HypA from Desulfuromonadales is a hydrogenase maturation factor, one of a family of proteins that help deliver nickel to hydrogenases. The site in question consists of a helix and the exposed edge of a neighbouring β-strand.

Target sequence: MHELSLTQSLIEIAEEHARREGAETIVSLTLEIGALSGVIREAVEFAFEACSRGTLAEGATLDIIDVPALGHCTDCDQQCAMQSLVDTCPHCGAFAVEIMQGQEMTLTEMEID

The starting design is a 93-residue minibinder: QNLEEEVREFAESSIRILLRNGLIDEIEDPEVELTSSERETGRGRERSATLRIRSEDEDFTFTKIVTDDGEPIVEMRLGNLQIDLRIRRRRNQ

Structure prediction before any mutation:
């Protein structure tokens, strides 16, 4: 995952939509990052400071929400925490866990002015 | 305002940005499907349009949703990258 290129793209997409809404500035952006997304929060925070300069997002607050990884076992029908995408069910041992959340890389909210 | 045209423009600009920044490759021989809907919700009438772009290895969706209160939502799904953006205007009175 290239957090710099990802962050640049998120800012550019956000700026495009802000301009279409007639905004002069982006006040805040909210980003959800899943525990199993492969995206490092601190790298995104660093990239945001650099990539936002000279854009409508300069000075904007970046709010990052961590999303824990949860799965559902199709054999015993229970939910469980996941440490990797290829976990066995901690309740029954089956190799039948489907991820329910934790792969998010989602830009969820933008506040404009 | 033509919501279907707006979602097409959203998809085009987003794809251009992602291509330029190297997050996706050129989409070869895409199949394109545009759908729209309207329903009543607790926040009033909701209208949406979704553009789906599929190829051998890619399945992208772009959705724009508007309600009577006028705050738009744009959604994009592209592999692990998701944009599910609610756009709010700050009130500074």
């Amino acid at each position: 995952m290239h957090e710099l290129s990802l962050t640049q793209s998120l800012i550019e997409i956000a700026e495009e939509h802000a301009r279409r809404e007639g905004a002069e500035t982006i006040v805040s952006l909210t980003l959800e990052i899943g525990a199993l997304s492969g995206v490092i929060r601190e790298a995104v925070e660093f990239a945001f400071e650099a990539c936002s300069r000279g854009t409508l997002a300069e000075g904007a607050t970046l709010d990052i929400i961590d999303v824990p990884a949860l799965g559902h076992c199709t054999d015993c029908d229970q939910q469980c925490a996941m440490q990797s995408l290829v976990d066995t069910c901690p309740h029954c041992g089956a190799f039948a866990v489907e991820i329910m959340q934790g792969q998010e890389m989602t830009l969820t909210e933008m506040e404009i002015d | 305002q033509n919501l279907e045209e707006e979602v097409r423009e959203f998809a085009e600009s987003s794809i251009r940005i992602l291509l330029r920044n190297g997050l996706i490759d050129e989409i070869e021989d895409p199949e394109v499907e545009l759908t729209s809907s309207e329903r009543e919700t607790g926040r009033g009438r909701e209208r949406s349009a979704t553009l789906r772009i599929r190829s051998e290895d890619e399945d992208f969706t772009f959705t724009k949703i508007v309600t009577d209160d006028g705050e738009p939502i744009v959604e994009m799904r592209l592999g692990n990258l998701q944009i599910d953006l609610r756009i709010r205007r700050r009130r500074n009175q």

The binder's first helix lies against the target helix, while its fifth strand forms backbone hydrogen bonds along the target strand from Met105 to Ile112. All structures and binding outcomes here are computed predictions, not measurements. Each variant is built on and compared with the best design so far, called the template.

## Variant 1: Leu18Arg/Leu23Val

With Leu18Arg/Leu23Val, the design is far less likely to bind, by the model. In the template, the binder's helix residue Leu18 grazes target Ser9 and Ile13, and its loop residue Leu23 rests on target Ser5 and Leu6. The variant cannot be placed reliably, so its contacts offer no explanation.

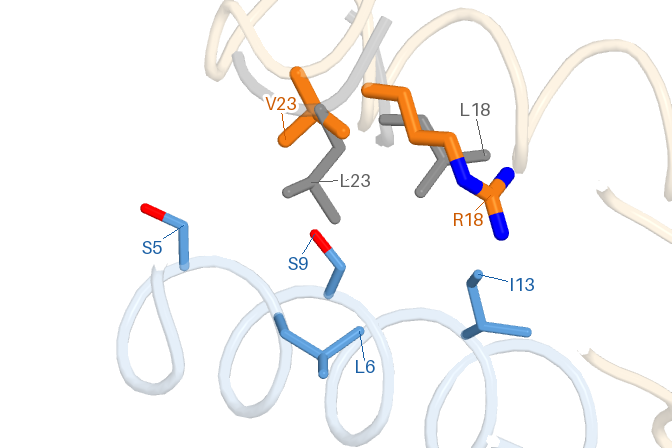
Leu18Arg/Leu23Val laid onto the template's pose near target Ser5, Leu6, Ser9 and Ile13, with old side chains gray, new ones orange and target residues blue. These views use one predicted model apiece and draw its polar contacts as dashes; the description keeps to bonds found in a majority of the models.

## Variant 2: Asn92Asp

Asn92Asp leaves predicted binding about the same and is not kept. Near the binder's tail, Asn92 only brushes target Asp113, and aspartate makes no lasting contact, so there seems little to lose.

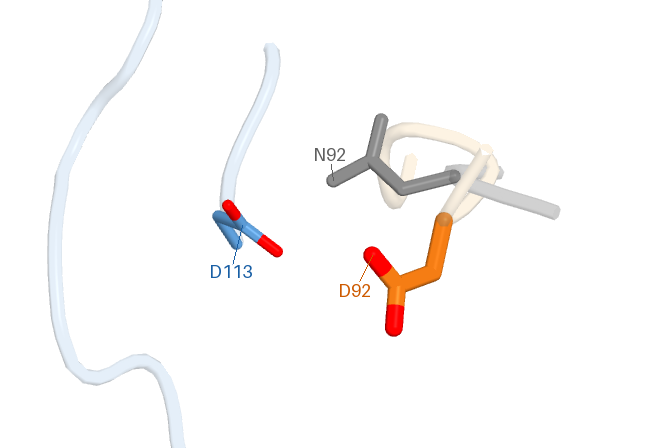
Asn92Asp beside target Asp113.

## Variant 3: Ile17Ser/Leu81Gln/Ile87Tyr

Ile17Ser/Leu81Gln/Ile87Tyr is predicted to bind much more weakly. On the binder's helix, serine trades isoleucine's packing against target Ile13 for hydrogen bonds to Ser9 and Glu12. On its fifth strand, Gln81 gives up light contact with target Leu6, Leu10 and Met105, while Tyr87 leaves target Ile112 and hydrogen-bonds to Glu21. The new bonds probably cannot repay the lost nonpolar contact.

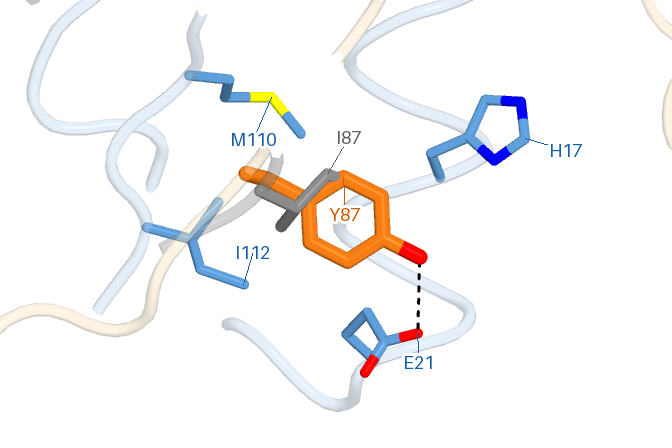
Ile87Tyr among target His17, Glu21, Met110 and Ile112.

## Variant 4: Leu85Phe/Ile87Tyr

The modelled interaction gets weaker with Leu85Phe/Ile87Tyr. Binder Leu85 lies along target Leu107, Glu109 and Met110, whereas phenylalanine reaches toward Ile13 and Ala14 on the target helix. Tyrosine again bonds to target Glu21. A backbone hydrogen bond from binder Arg86 to target Thr108 disappears, suggesting that the added bulk disturbs strand pairing.

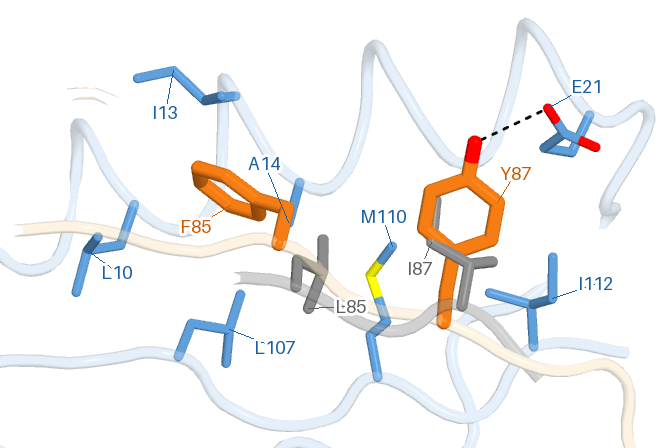
Leu85Phe/Ile87Tyr with target Ile13, Ala14, Glu21, Leu107 and Met110.

## Variant 5: Val74Glu

Val74Glu is predicted to impair binding severely. Valine, on the binder's fourth strand, sits against target His17. Glutamate adds a hydrogen bond there and a salt bridge to target Arg20, but binder Glu9 loses its own bridge to that arginine. Stripping water from a charged group may cost more than these bonds return.

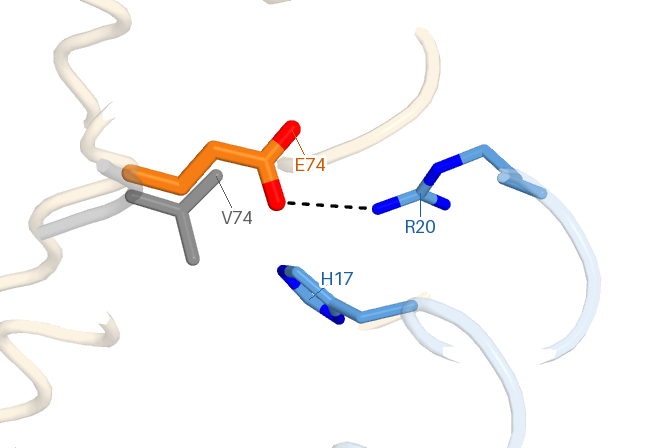
Val74Glu with target His17 and Arg20.

## Variant 6: Asn80Asp/Ile87Phe

By the model, Asn80Asp/Ile87Phe is less likely to bind. Binder loop position 80 loses its faint contact with target Gln103 and Met105. Phenylalanine keeps isoleucine's partners, but packing elsewhere on the binder strand slips away from target Ile13 and Glu109. The ring may fit poorly, though either change could be responsible.

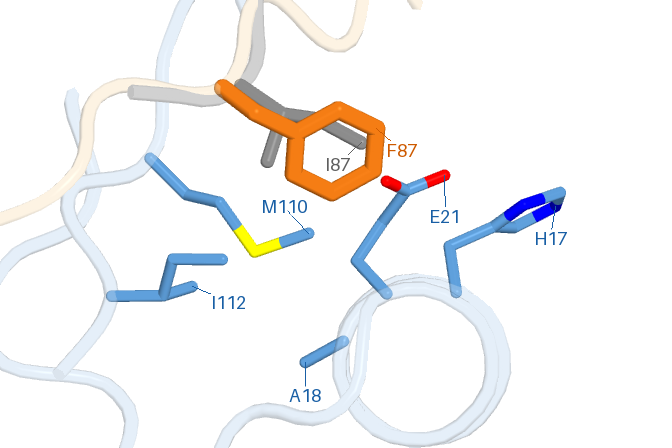
Ile87Phe among target His17, Glu21, Met110 and Ile112.

## Variant 7: Leu23Gln

Leu23Gln makes the modelled interaction much weaker. Like leucine, glutamine touches target Leu6, and it now hydrogen-bonds to target Ser5. As this is the only change, it suggests that a polar amide is a poor substitute for hydrocarbon at this end of the target helix.

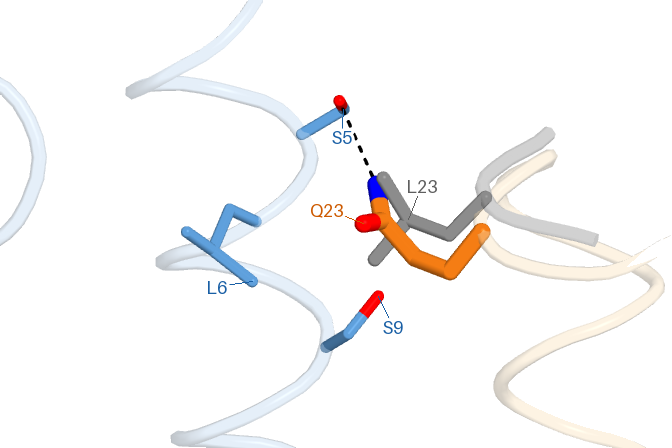
Leu23Gln near target Ser5, Leu6 and Ser9.

## Variant 8: Leu18Ile/Val74Gln

Leu18Ile/Val74Gln is predicted to bind far more weakly. Binder position 18 still only skims target Ser9 and Ile13, while Gln74 adds a hydrogen bond to target His17. Even an uncharged polar group may be unwelcome in valine's place, although the helix change could also contribute.

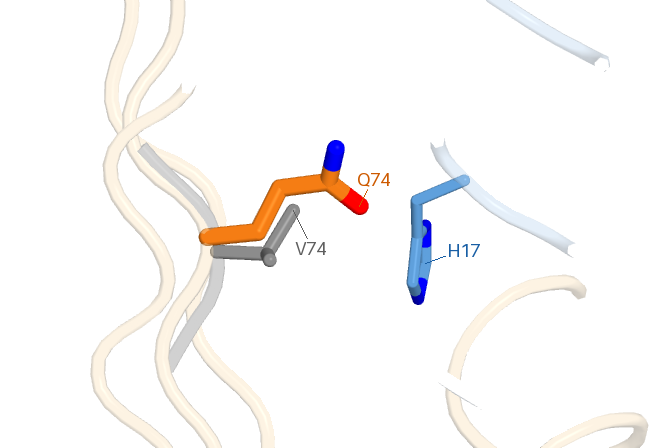
Val74Gln against target His17.

## Variant 9: Ile83Ala/Leu85Gln

Together, Ile83Ala/Leu85Gln are predicted to impair binding greatly. Binder Ile83 nestles among target Leu10, Ile13 and Leu107, a nonpolar patch that alanine hardly reaches. Binder Gln85 stays on target Leu107 but exchanges Glu109 and Met110 for His17. Both changes plausibly thin the interface's hydrophobic centre.

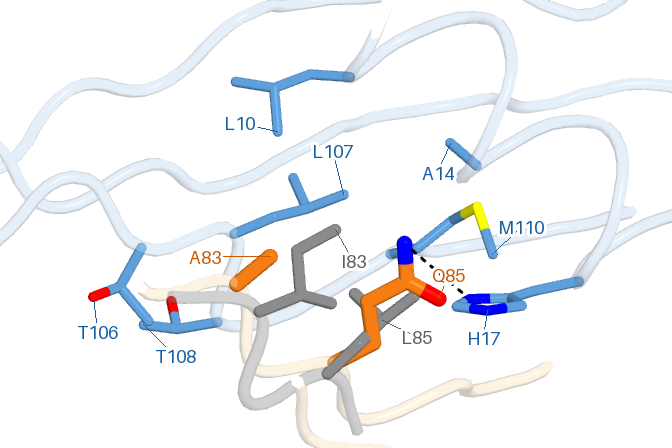
Ile83Ala/Leu85Gln with target Leu10, His17, Leu107 and Met110.

## Variant 10: Val74His/Gln82Leu

Val74His/Gln82Leu is much less likely to bind, by the model, so the starting design remains the template. Binder Leu82 preserves glutamine's backbone bonds to target Met105 and Leu107. Histidine still meets target His17, but binder Ile87 loses touch with that residue. Crowding is possible, though the changes are not tested separately.

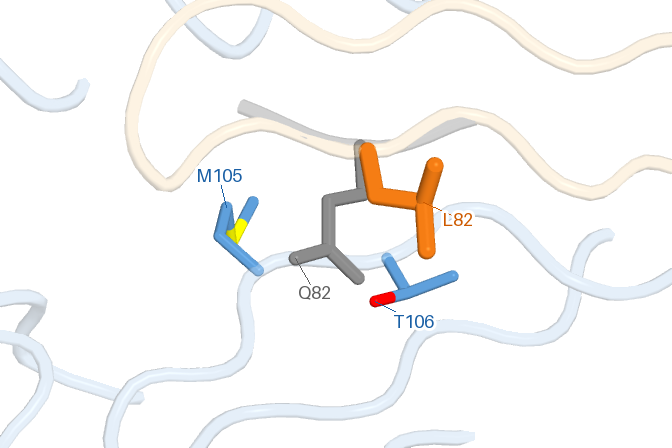
Gln82Leu beside target Met105 and Thr106.

## Variant 11: Leu23Ile

Leu23Ile is predicted to bind more tightly and becomes the template. Isoleucine covers the same target residues, Ser5 and Leu6, and stays nonpolar while branching closer to the backbone, a shape that may fit better. Elsewhere, binder Asn80 gains packing against target Gln103 and a backbone bond to Met105, extending the strand pairing.

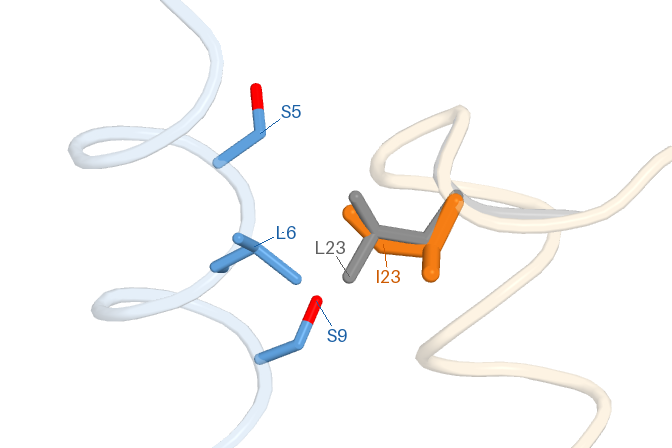
Leu23Ile near target Ser5, Leu6 and Ser9.

## Variant 12: Phe10Tyr/Leu85Met

With Phe10Tyr/Leu85Met, the modelled interaction gets stronger, and both changes carry forward. Tyrosine keeps the binder helix's ring against target His17. Methionine, like leucine, spans target Leu107 to Met110, where its flexible nonpolar chain may settle more easily. Binder Ser13 also gains a hydrogen bond to target Glu16, Lys64 a salt bridge to target Glu21, and Leu81 contact with target Leu10. Neither change can be credited alone.

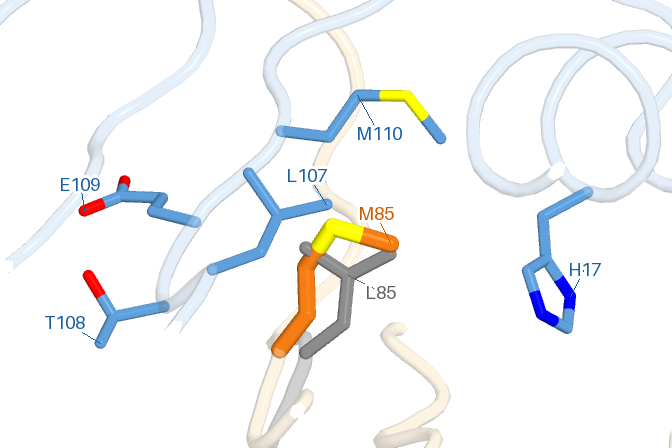
Leu85Met with target His17 and Leu107 through Met110.

## Variant 13: Arg45Ile

Arg45Ile has no clear effect on predicted binding, and the template stands. This position on the binder's second strand does not engage the target with either side chain.

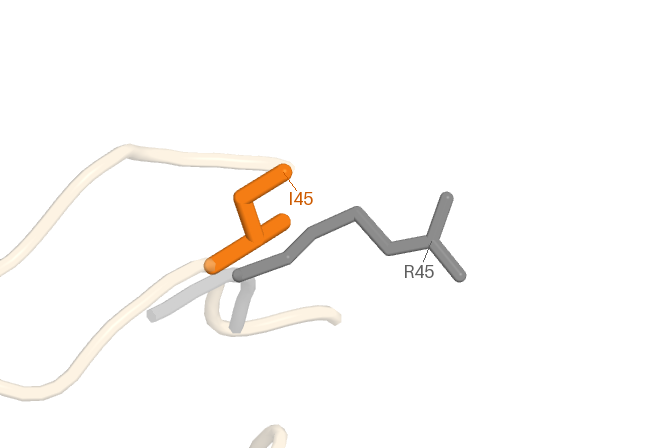
Arg45Ile, with no target residue near enough to draw.

## Variant 14: Ser13Thr/Glu56Gly

The modelled interaction holds steady with Ser13Thr/Glu56Gly, which is not adopted. Threonine rests against target Glu16 where serine made a hydrogen bond, hinting that this bond is dispensable. Binder loop position 56 has no stable target contact either way.

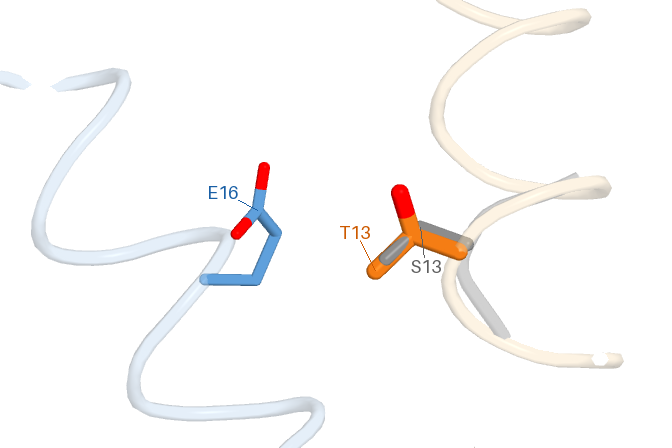
Ser13Thr beside target Glu16.

## Variant 15: Lys64Ile/Arg86Thr

Lys64Ile/Arg86Thr is predicted to bind about as well as the template and is set aside. The binder's third strand loses its salt bridge to target Glu21, but also a positive charge near target Arg20, and these effects may cancel. Binder Thr86 retains the bonds to target Thr108 and Met110, which run through the backbone.

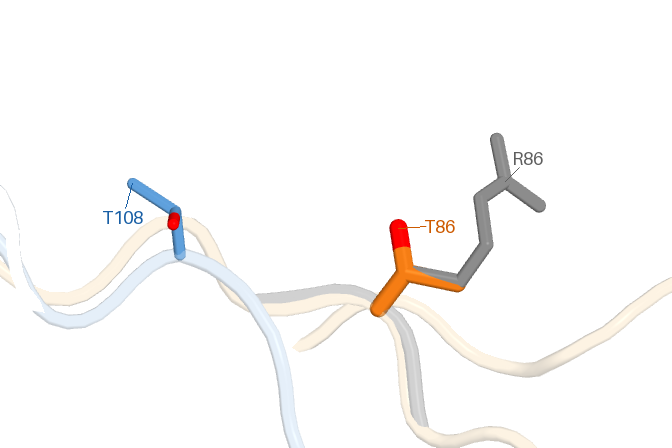
Arg86Thr beside target Thr108.

## Variant 16: Ser36Thr/Thr41Val/Pro72Leu

Predicted binding is essentially unchanged by Ser36Thr/Thr41Val/Pro72Leu, so none is kept. Binder positions 36 and 41 stay out of the interface. In a binder loop, Leu72 presses on target Glu21 more fully than proline does, but binder Lys64 and Ile87 lose their contacts with it, perhaps an even trade.

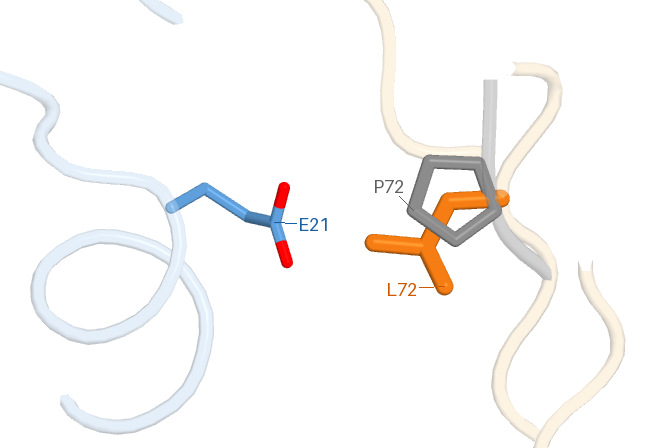
Pro72Leu beside target Glu21.

## Variant 17: Asn2Ser/Phe60Val/Glu75Lys

Asn2Ser/Phe60Val/Glu75Lys is predicted to improve binding and becomes the template. These positions, near the binder's start and on its third and fourth strands, make no persistent target contact before or after. Binder Leu18 and Ile87 even lose packing against target Ile13 and Glu21, respectively. The contacts do not explain the gain.

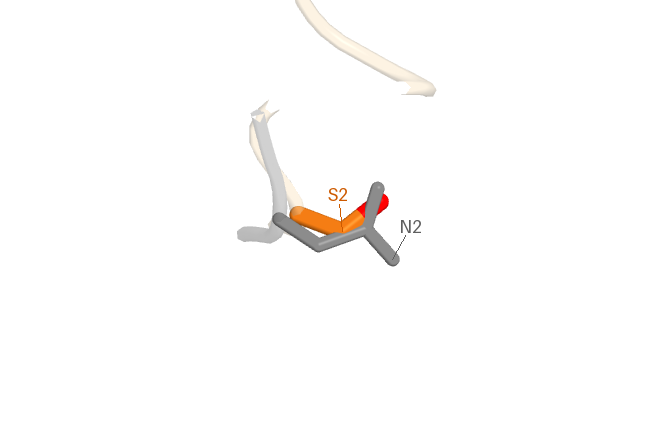
Asn2Ser, with no target residue close enough to show.

## Variant 18: Ile83Val

Ile83Val is about as likely to bind, by the model, and isoleucine stays. The shorter valine only skims target Leu10 and Leu107 and leaves Ile13. Binder Met76 now touches that target isoleucine, which may compensate.

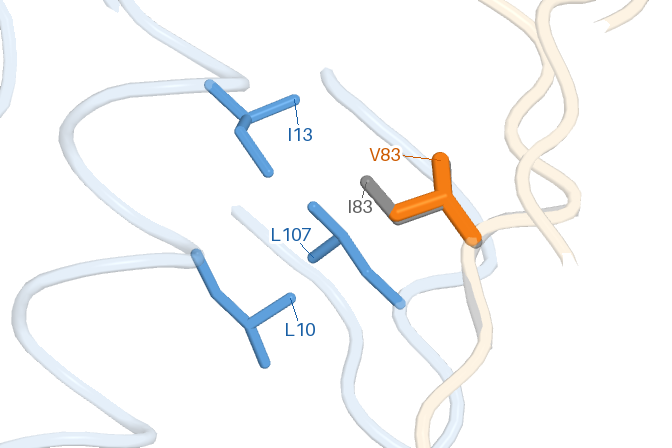
Ile83Val among target Leu10, Ile13 and Leu107.

## The resulting design

The best design is variant 17, which carries Asn2Ser/Phe10Tyr/Leu23Ile/Phe60Val/Glu75Lys/Leu85Met and is predicted to bind much more tightly than the start, with a confidently modelled interface.

Final sequence: QSLEEEVREYAESSIRILLRNGIIDEIEDPEVELTSSERETGRGRERSATLRIRSEDEDVTFTKIVTDDGEPIVKMRLGNLQIDMRIRRRRNQ

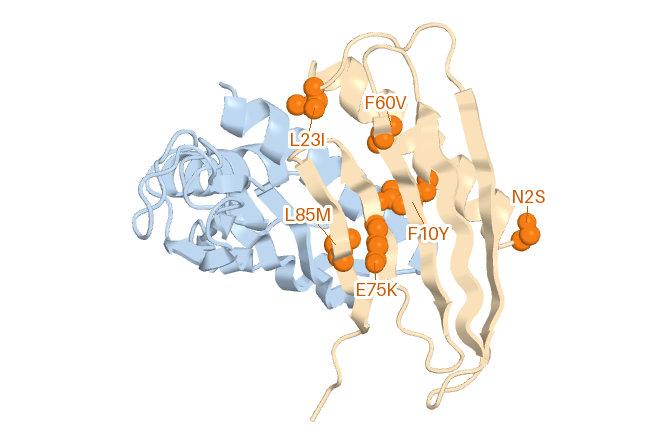
The whole final complex, with the target pale blue, the binder pale orange and side chains that differ from the start as orange spheres.

## What HypA wants from a binder

The predictions favor a binder whose residues 80 to 90 pair with the target's exposed strand and present nonpolar side chains toward the neighbouring helix. Binder Leu81, Ile83, Met85 and Ile87 supply that surface. Valine is tolerated at 83. Alanine there, glutamine at 81 or 85, and aromatic rings at 85 or 87 appear only in variants predicted to bind more weakly, though always alongside other changes.

Along the target helix, the favored binder has isoleucine at 17 and 23, tyrosine at 10 and a compact, nonpolar valine at 74. Around these, binder Glu9 forms a salt bridge with target Arg20, while binder Arg20, Arg88 and Arg90 meet acidic target residues.

Above all, the predictions favor preserving hydrophobic packing over adding polar contacts. The clearest changes to avoid are glutamine at binder position 23 and glutamate at 74: each gains a hydrogen bond, yet each alone makes the modelled interaction much weaker.